# Editing a nanobody against a fungal ribonuclease H

The target was ribonuclease H from Leotiomycetes, possibly a single domain of it: MVFVMRIYVDGGCRGNGKPGSIGAASAVFKYRAGRKRAWTTDLPESPLPTNQRAEITAIILALEQALLKYGRIQSNPRQGIPRLDVKIYSDSKYAIGCMTEWISKWRDNGWKNAAGKPVANRDLIMMASGLDG

The starting binder was a nanobody: QVQLQESGGGLVQPGGSLRLSCAASGFSISTHAMYWVRQAPEKGLEWVSTIDIFLGNIYYADSVKGRFTVSRDNAKNTLYLQMNSLKPEDAAQYYCAKTSYRGGRISGFYRGQGTQVTVSS

The site centred on a target helix carrying Glu64, Leu67 and Tyr70, beside a strand running through Arg83 and Val86. The binder's CDR2 loop sat over Glu64, while CDR3 paired with the strand. Numbering is sequential along each chain and follows no antibody scheme.

All structures and outcomes here were computed, not measured. Each variant was built on the best design so far, the incumbent, and compared with it.

## 1. Binder positions 55, 107 and 109

The first variant put methionine in place of Leu55, arginine in place of Ser107 and serine in place of Phe109. On the target, Leu55 had touched Ile60, Leu61 and Glu64, while the other two met Arg83 and Gln74, respectively.

Predicted affinity fell sharply. No reliable binding arrangement emerged, perhaps because of repulsion from target Arg83 or the loss of an aromatic ring.

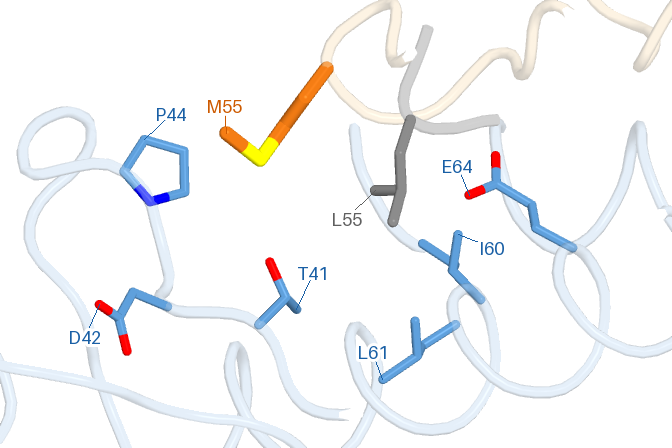
Methionine (new, orange) in place of Leu55 (old, gray), with target residues including Ile60, Leu61 and Glu64 in blue. Dashes in these pictures mark polar contacts in a single prediction; the text counts only contacts that most of the models share.

## 2. Binder positions 35 and 55

Next came asparagine in place of Tyr35 and glycine in place of Leu55. The tyrosine had hydrogen-bonded to the backbone of target Leu67, and the leucine lay along the same helix.

The edits greatly loosened modelled binding and left the complex uncertain. The smaller residues may have fallen short of the helix.

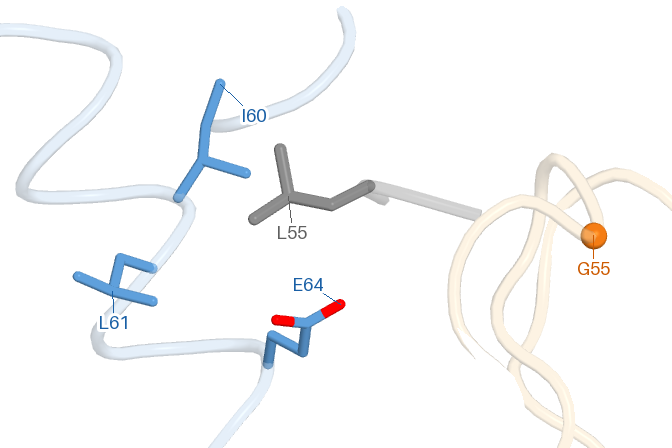
Glycine in place of Leu55, overlaid on the earlier pose beside target Ile60, Leu61 and Glu64.

## 3. Binder positions 52 and 105

This variant had glycine in place of Asp52 and isoleucine in place of Arg105. The aspartate had sat close to target Glu64, and the arginine had formed a salt bridge with target Asp85.

The computed outcome was strongly positive, and both edits entered the incumbent. Gly52 only grazed target Glu64, while Ile105 rested against target Arg83 and Asp85. Each edit plausibly relieved repulsion, between two acids in one case and two arginines in the other.

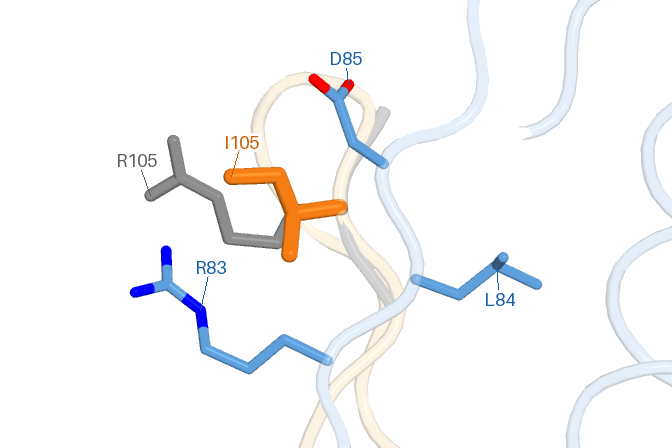
Isoleucine in place of Arg105, with target Arg83, Leu84 and Asp85.

## 4. Binder positions 33, 52 and 54

The edits were arginine in place of Ala33, tyrosine in place of Gly52 and serine in place of Phe54. Their target neighbours had been Leu67 for the alanine, Glu64 for the glycine, and Ile60 and Met127 for the phenylalanine ring.

The prediction was far worse, with no dependable pose. Large side chains at 33 and 52 may have crowded the helix.

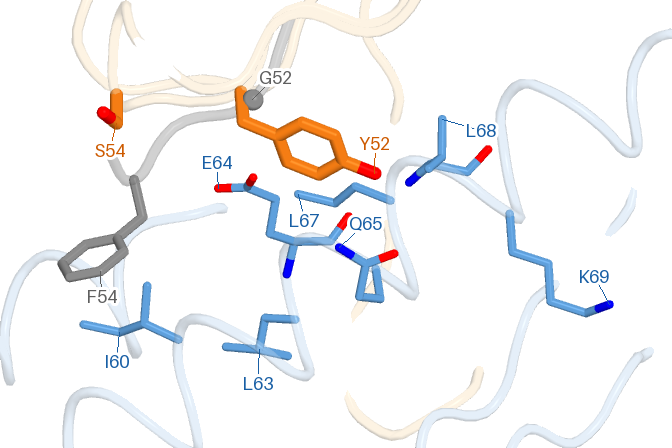
Serine in place of Phe54 and tyrosine in place of Gly52, overlaid on the earlier pose near target Ile60, Glu64 and Leu67.

## 5. Binder positions 32, 99 and 109

Asparagine went in place of His32, isoleucine in place of Thr99 and tyrosine in place of Phe109. The histidine had brushed the target's C-terminal tail. Both others had touched target Tyr70, with Phe109 also reaching target Gln74.

Expected affinity decreased. Ile99 gained contact with target Leu67 as binder Ala33 lost it, and Tyr109 made only glancing contacts. Poorer packing around target Tyr70 may have contributed.

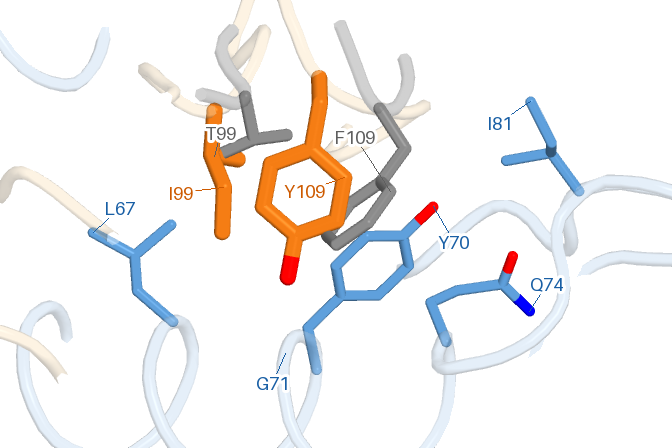
Tyrosine in place of Phe109 and isoleucine in place of Thr99, with target Leu67, Tyr70 and Gln74.

## 6. Binder positions 54, 107 and 109

This variant carried tyrosine in place of Phe54, isoleucine in place of Ser107 and leucine in place of Phe109. In that order, the old side chains had met the target at Ile60 and Met127, at Arg83, and at Tyr70 and Gln74.

Together they weakened predicted binding. Tyr54 traded target Met127 for Thr57, Leu109 lost target Gln74, and Ile107 kept target Arg83 while binder Ile105 lost it. Small packing losses probably added up.

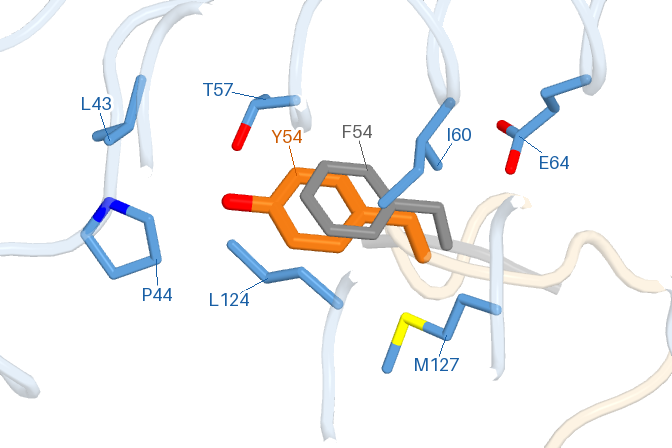
Tyrosine in place of Phe54, with target Thr57, Ile60 and Met127.

## 7. Binder positions 33 and 99

Isoleucine in place of Ala33 came with tyrosine in place of Thr99. The originals had rested on target Leu67 and Tyr70, respectively.

The computed effect was strongly negative, and the binder could not be placed with confidence. There was probably too little room against the helix for the added bulk.

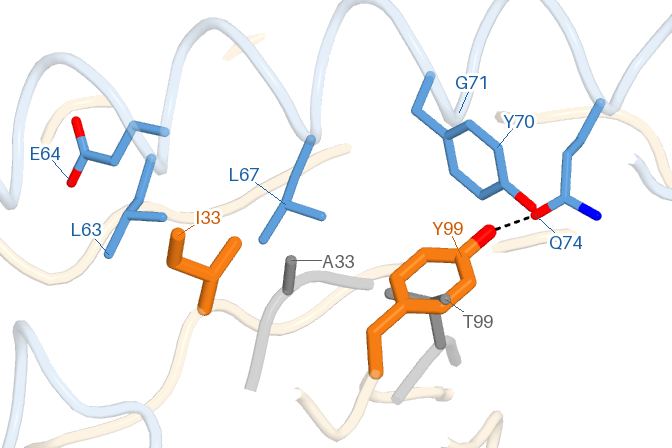
Tyrosine in place of Thr99 and isoleucine in place of Ala33, with target Leu67 and Tyr70.

## 8. Binder positions 104 and 106

Here phenylalanine stood in place of Gly104 and serine in place of Ile106. Both old residues had made backbone hydrogen bonds to the target strand, and Ile106 had nestled among target Ala66, Leu67, Tyr70, Leu84 and Val86.

Modelled binding was much worse, with no trustworthy pose. A small polar serine likely left that hydrophobic pocket unfilled, though this variant did not separate the edits.

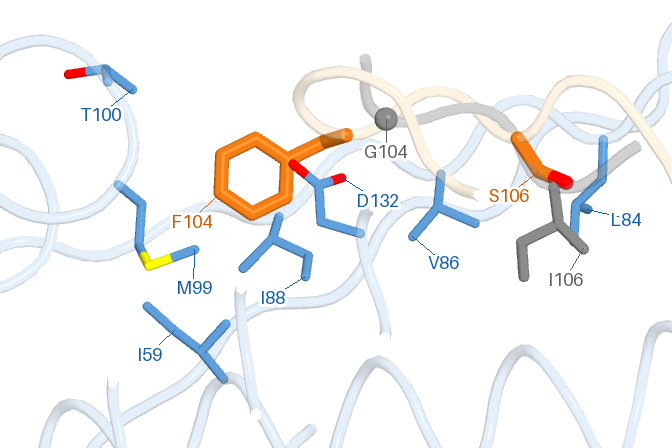
Serine in place of Ile106 and phenylalanine in place of Gly104, with target Leu84, Val86 and Ile88.

## 9. Binder positions 53, 105 and 106

Leucine went in place of Ile53, Ile105 and Ile106. The first had touched target Leu131, the second target Arg83 and Asp85, and the third the hydrophobic pocket.

Predicted affinity roughly matched that of the incumbent, which stayed. Each leucine kept its predecessor's partners, suggesting that these positions tolerated different branching at the same size.

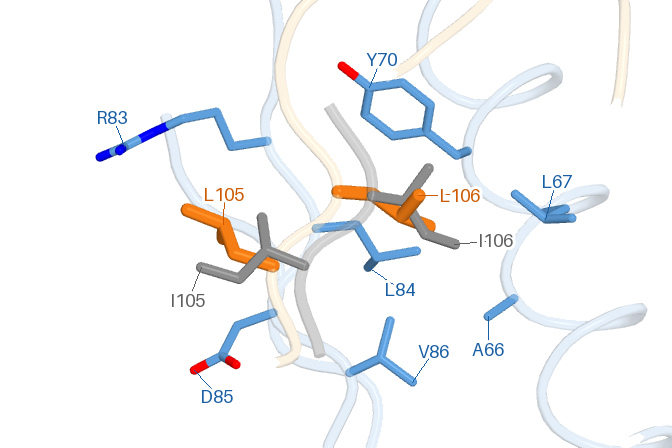
Leucine in place of Ile105 and Ile106, with target Tyr70, Arg83 and Val86.

## 10. Binder positions 54, 59 and 100

The edits were serine in place of Phe54, glycine in place of Tyr59 and proline in place of Ser100. Phe54 had leaned on target Ile60 and Met127, Tyr59 had hydrogen-bonded to target Glu64 and Gln65, and Ser100 had skimmed target Leu131.

The trio tightened predicted binding and was carried forward. Ser54 kept target Met127 and a backbone hydrogen bond to target Glu64, while Gly59 and Pro100 made little contact. Binder Ile53 now reached target Ile60 and Leu67, so shedding bulk may have let CDR2 settle better.

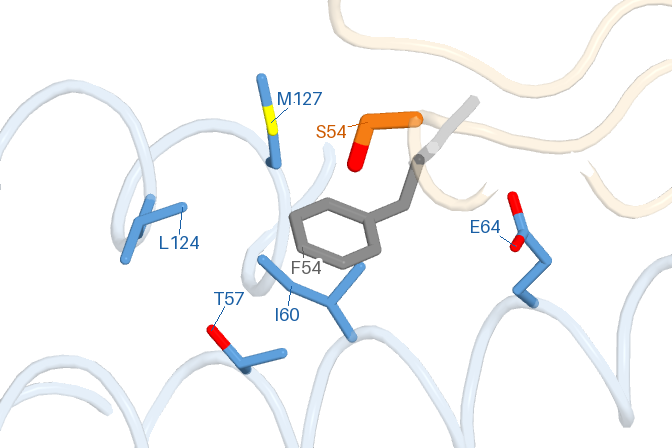
Serine in place of Phe54, with target Ile60, Glu64 and Met127.

## 11. Binder positions 54 and 105

This variant restored phenylalanine in place of Ser54 and arginine in place of Ile105. The serine had met target Glu64 and Met127, the isoleucine target Arg83 and Asp85.

The computed outcome was negative. Arg105 sat near the similarly charged target Arg83, and binder Ile106 lost target Ala66 and Val86. Repulsion may have disturbed CDR3, although Phe54, now against target Pro44, Leu124 and Met127, could share the blame.

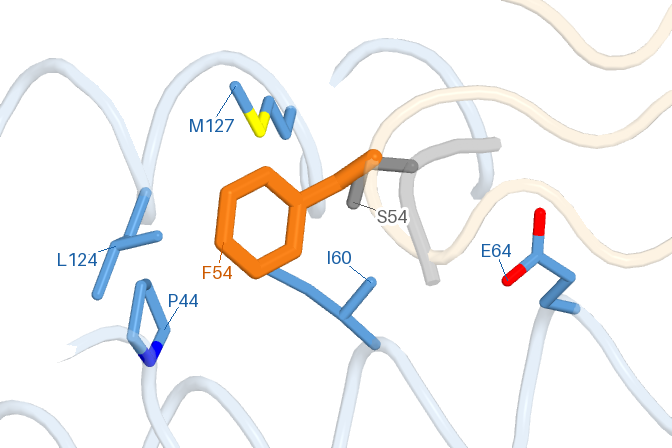
Phenylalanine in place of Ser54, with target Pro44, Leu124 and Met127.

## 12. Binder positions 32, 55 and 109

Leucine went in place of His32, phenylalanine in place of Leu55 and tyrosine in place of Phe109. His32 had hydrogen-bonded to target Asp132, and Leu55's backbone to target Glu64. Phe109 had spanned target Tyr70 and Gln74.

The prediction came out worse. Phe55 touched more of the target, but both hydrogen bonds vanished and Tyr109 lost target Gln74. The extra packing apparently did not compensate.

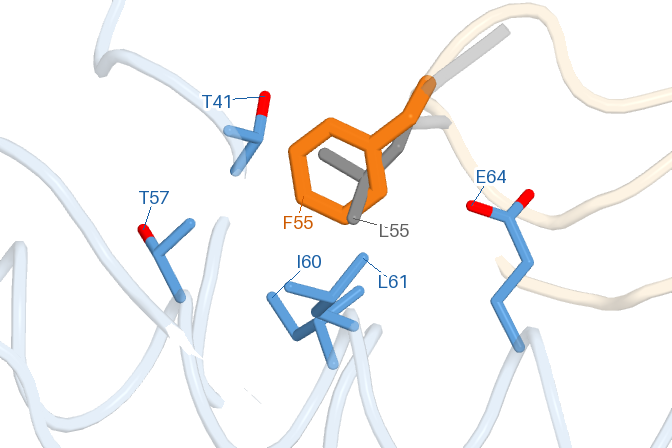
Phenylalanine in place of Leu55, with target Thr41, Thr57 and Glu64.

## 13. Binder positions 54 and 59

Phenylalanine returned in place of Ser54, with tyrosine in place of Gly59. The serine had contacted target Glu64 and Met127, while the glycine scarcely reached target Leu68.

Modelled affinity dropped. Both rings found target contacts, but binder Ala33 and Ile53 lost target Leu67. Since Pro100 remained, this suggested that the smaller pair at 54 and 59 mattered, perhaps by letting other residues pack.

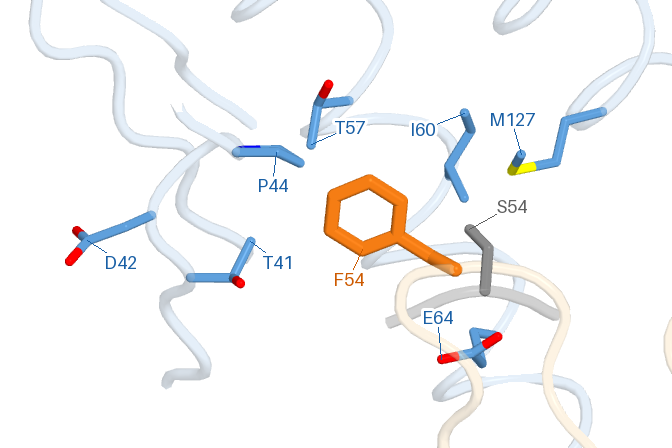
Phenylalanine in place of Ser54, with target Thr41, Thr57, Ile60 and Met127.

## 14. Binder positions 54, 101 and 109

This variant combined phenylalanine in place of Ser54, methionine in place of Tyr101 and tyrosine in place of Phe109. Their former target partners included Met127, Leu63 and Tyr70, respectively.

The combination greatly loosened predicted binding. Met101 added contacts and Tyr109 kept the old ones, but binder Ile53 lost target Leu67 and CDR2 lost some of its hold on target Glu64. These shifts did not clearly explain so large a drop.

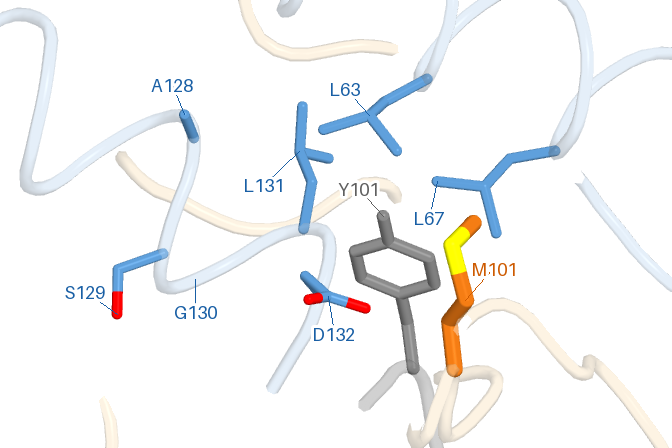
Methionine in place of Tyr101, with target Leu63, Leu67 and Asp132.

## 15. Binder positions 105 and 106

Aspartate in place of Ile105 accompanied leucine in place of Ile106. Ile105 had lain across target Arg83 and Asp85, and Ile106 in the hydrophobic pocket.

The computed result was strongly unfavorable, with no reliable complex. Leu106 had been tolerated in variant 9, making the aspartate the likelier cause, possibly through repulsion from target Asp85.

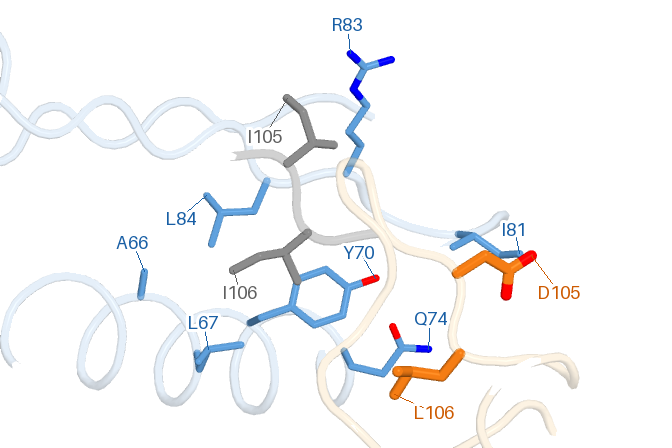
Leucine in place of Ile106 and aspartate in place of Ile105, overlaid on the earlier pose near target Tyr70, Arg83 and Leu84.

## 16. Binder positions 26, 57 and 104

Glutamate went in place of Gly26, histidine in place of Asn57 and phenylalanine in place of Gly104. Gly26 had grazed target Asp132, Asn57 had hydrogen-bonded to target Glu64, and Gly104 had paired with the backbone of target Val86.

Predicted binding was better, and the variant became the incumbent. His57 hydrogen-bonded to target Glu64 and Gln65, while Glu26 stayed peripheral. Phe104 kept the backbone pairing and packed among target Leu63, Val86, Ile88 and Met99. Either new ring could explain the gain, and the fit of Phe104 pointed to Ser106 as the problem in variant 8.

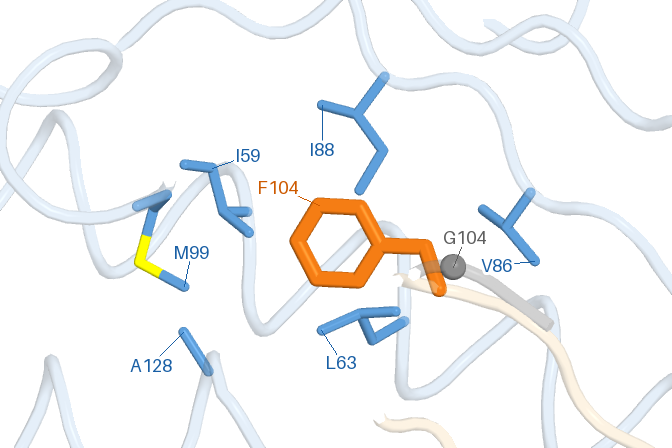
Phenylalanine in place of Gly104, with target Leu63, Val86, Ile88 and Met99.

## What the predictions favor

Variant 16 was the overall best, predicted to bind far better than the start: QVQLQESGGGLVQPGGSLRLSCAASEFSISTHAMYWVRQAPEKGLEWVSTIGISLGHIGYADSVKGRFTVSRDNAKNTLYLQMNSLKPEDAAQYYCAKTPYRGFIISGFYRGQGTQVTVSS

Its accumulated edits were Glu26, Gly52, Ser54, His57, Gly59, Pro100, Phe104 and Ile105.

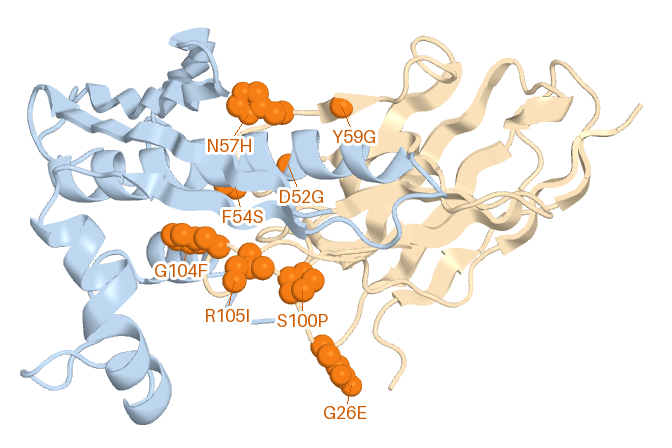
The final complex, with the target pale blue, the binder pale orange and side chains that differ from the start as orange spheres.

Along the target strand, the predictions favor a hydrophobic CDR3 held by backbone hydrogen bonds. That means isoleucine or leucine at binder positions 105 and 106, with room for phenylalanine at 104. Around target Glu64, they favor a CDR2 that offers hydrogen bonds from its backbone and His57, with small residues at 52, 54 and 59 and packing from Ile53 and Leu55.

Binder Tyr35, Tyr101 and Phe109 look worth keeping, since every variant that replaced one was predicted to bind worse. The predictions also argue against bulk at binder positions 33 and 99, either charge at 105, and a small polar residue at 106. Because edits always came in groups, each of these single-position preferences remains an inference.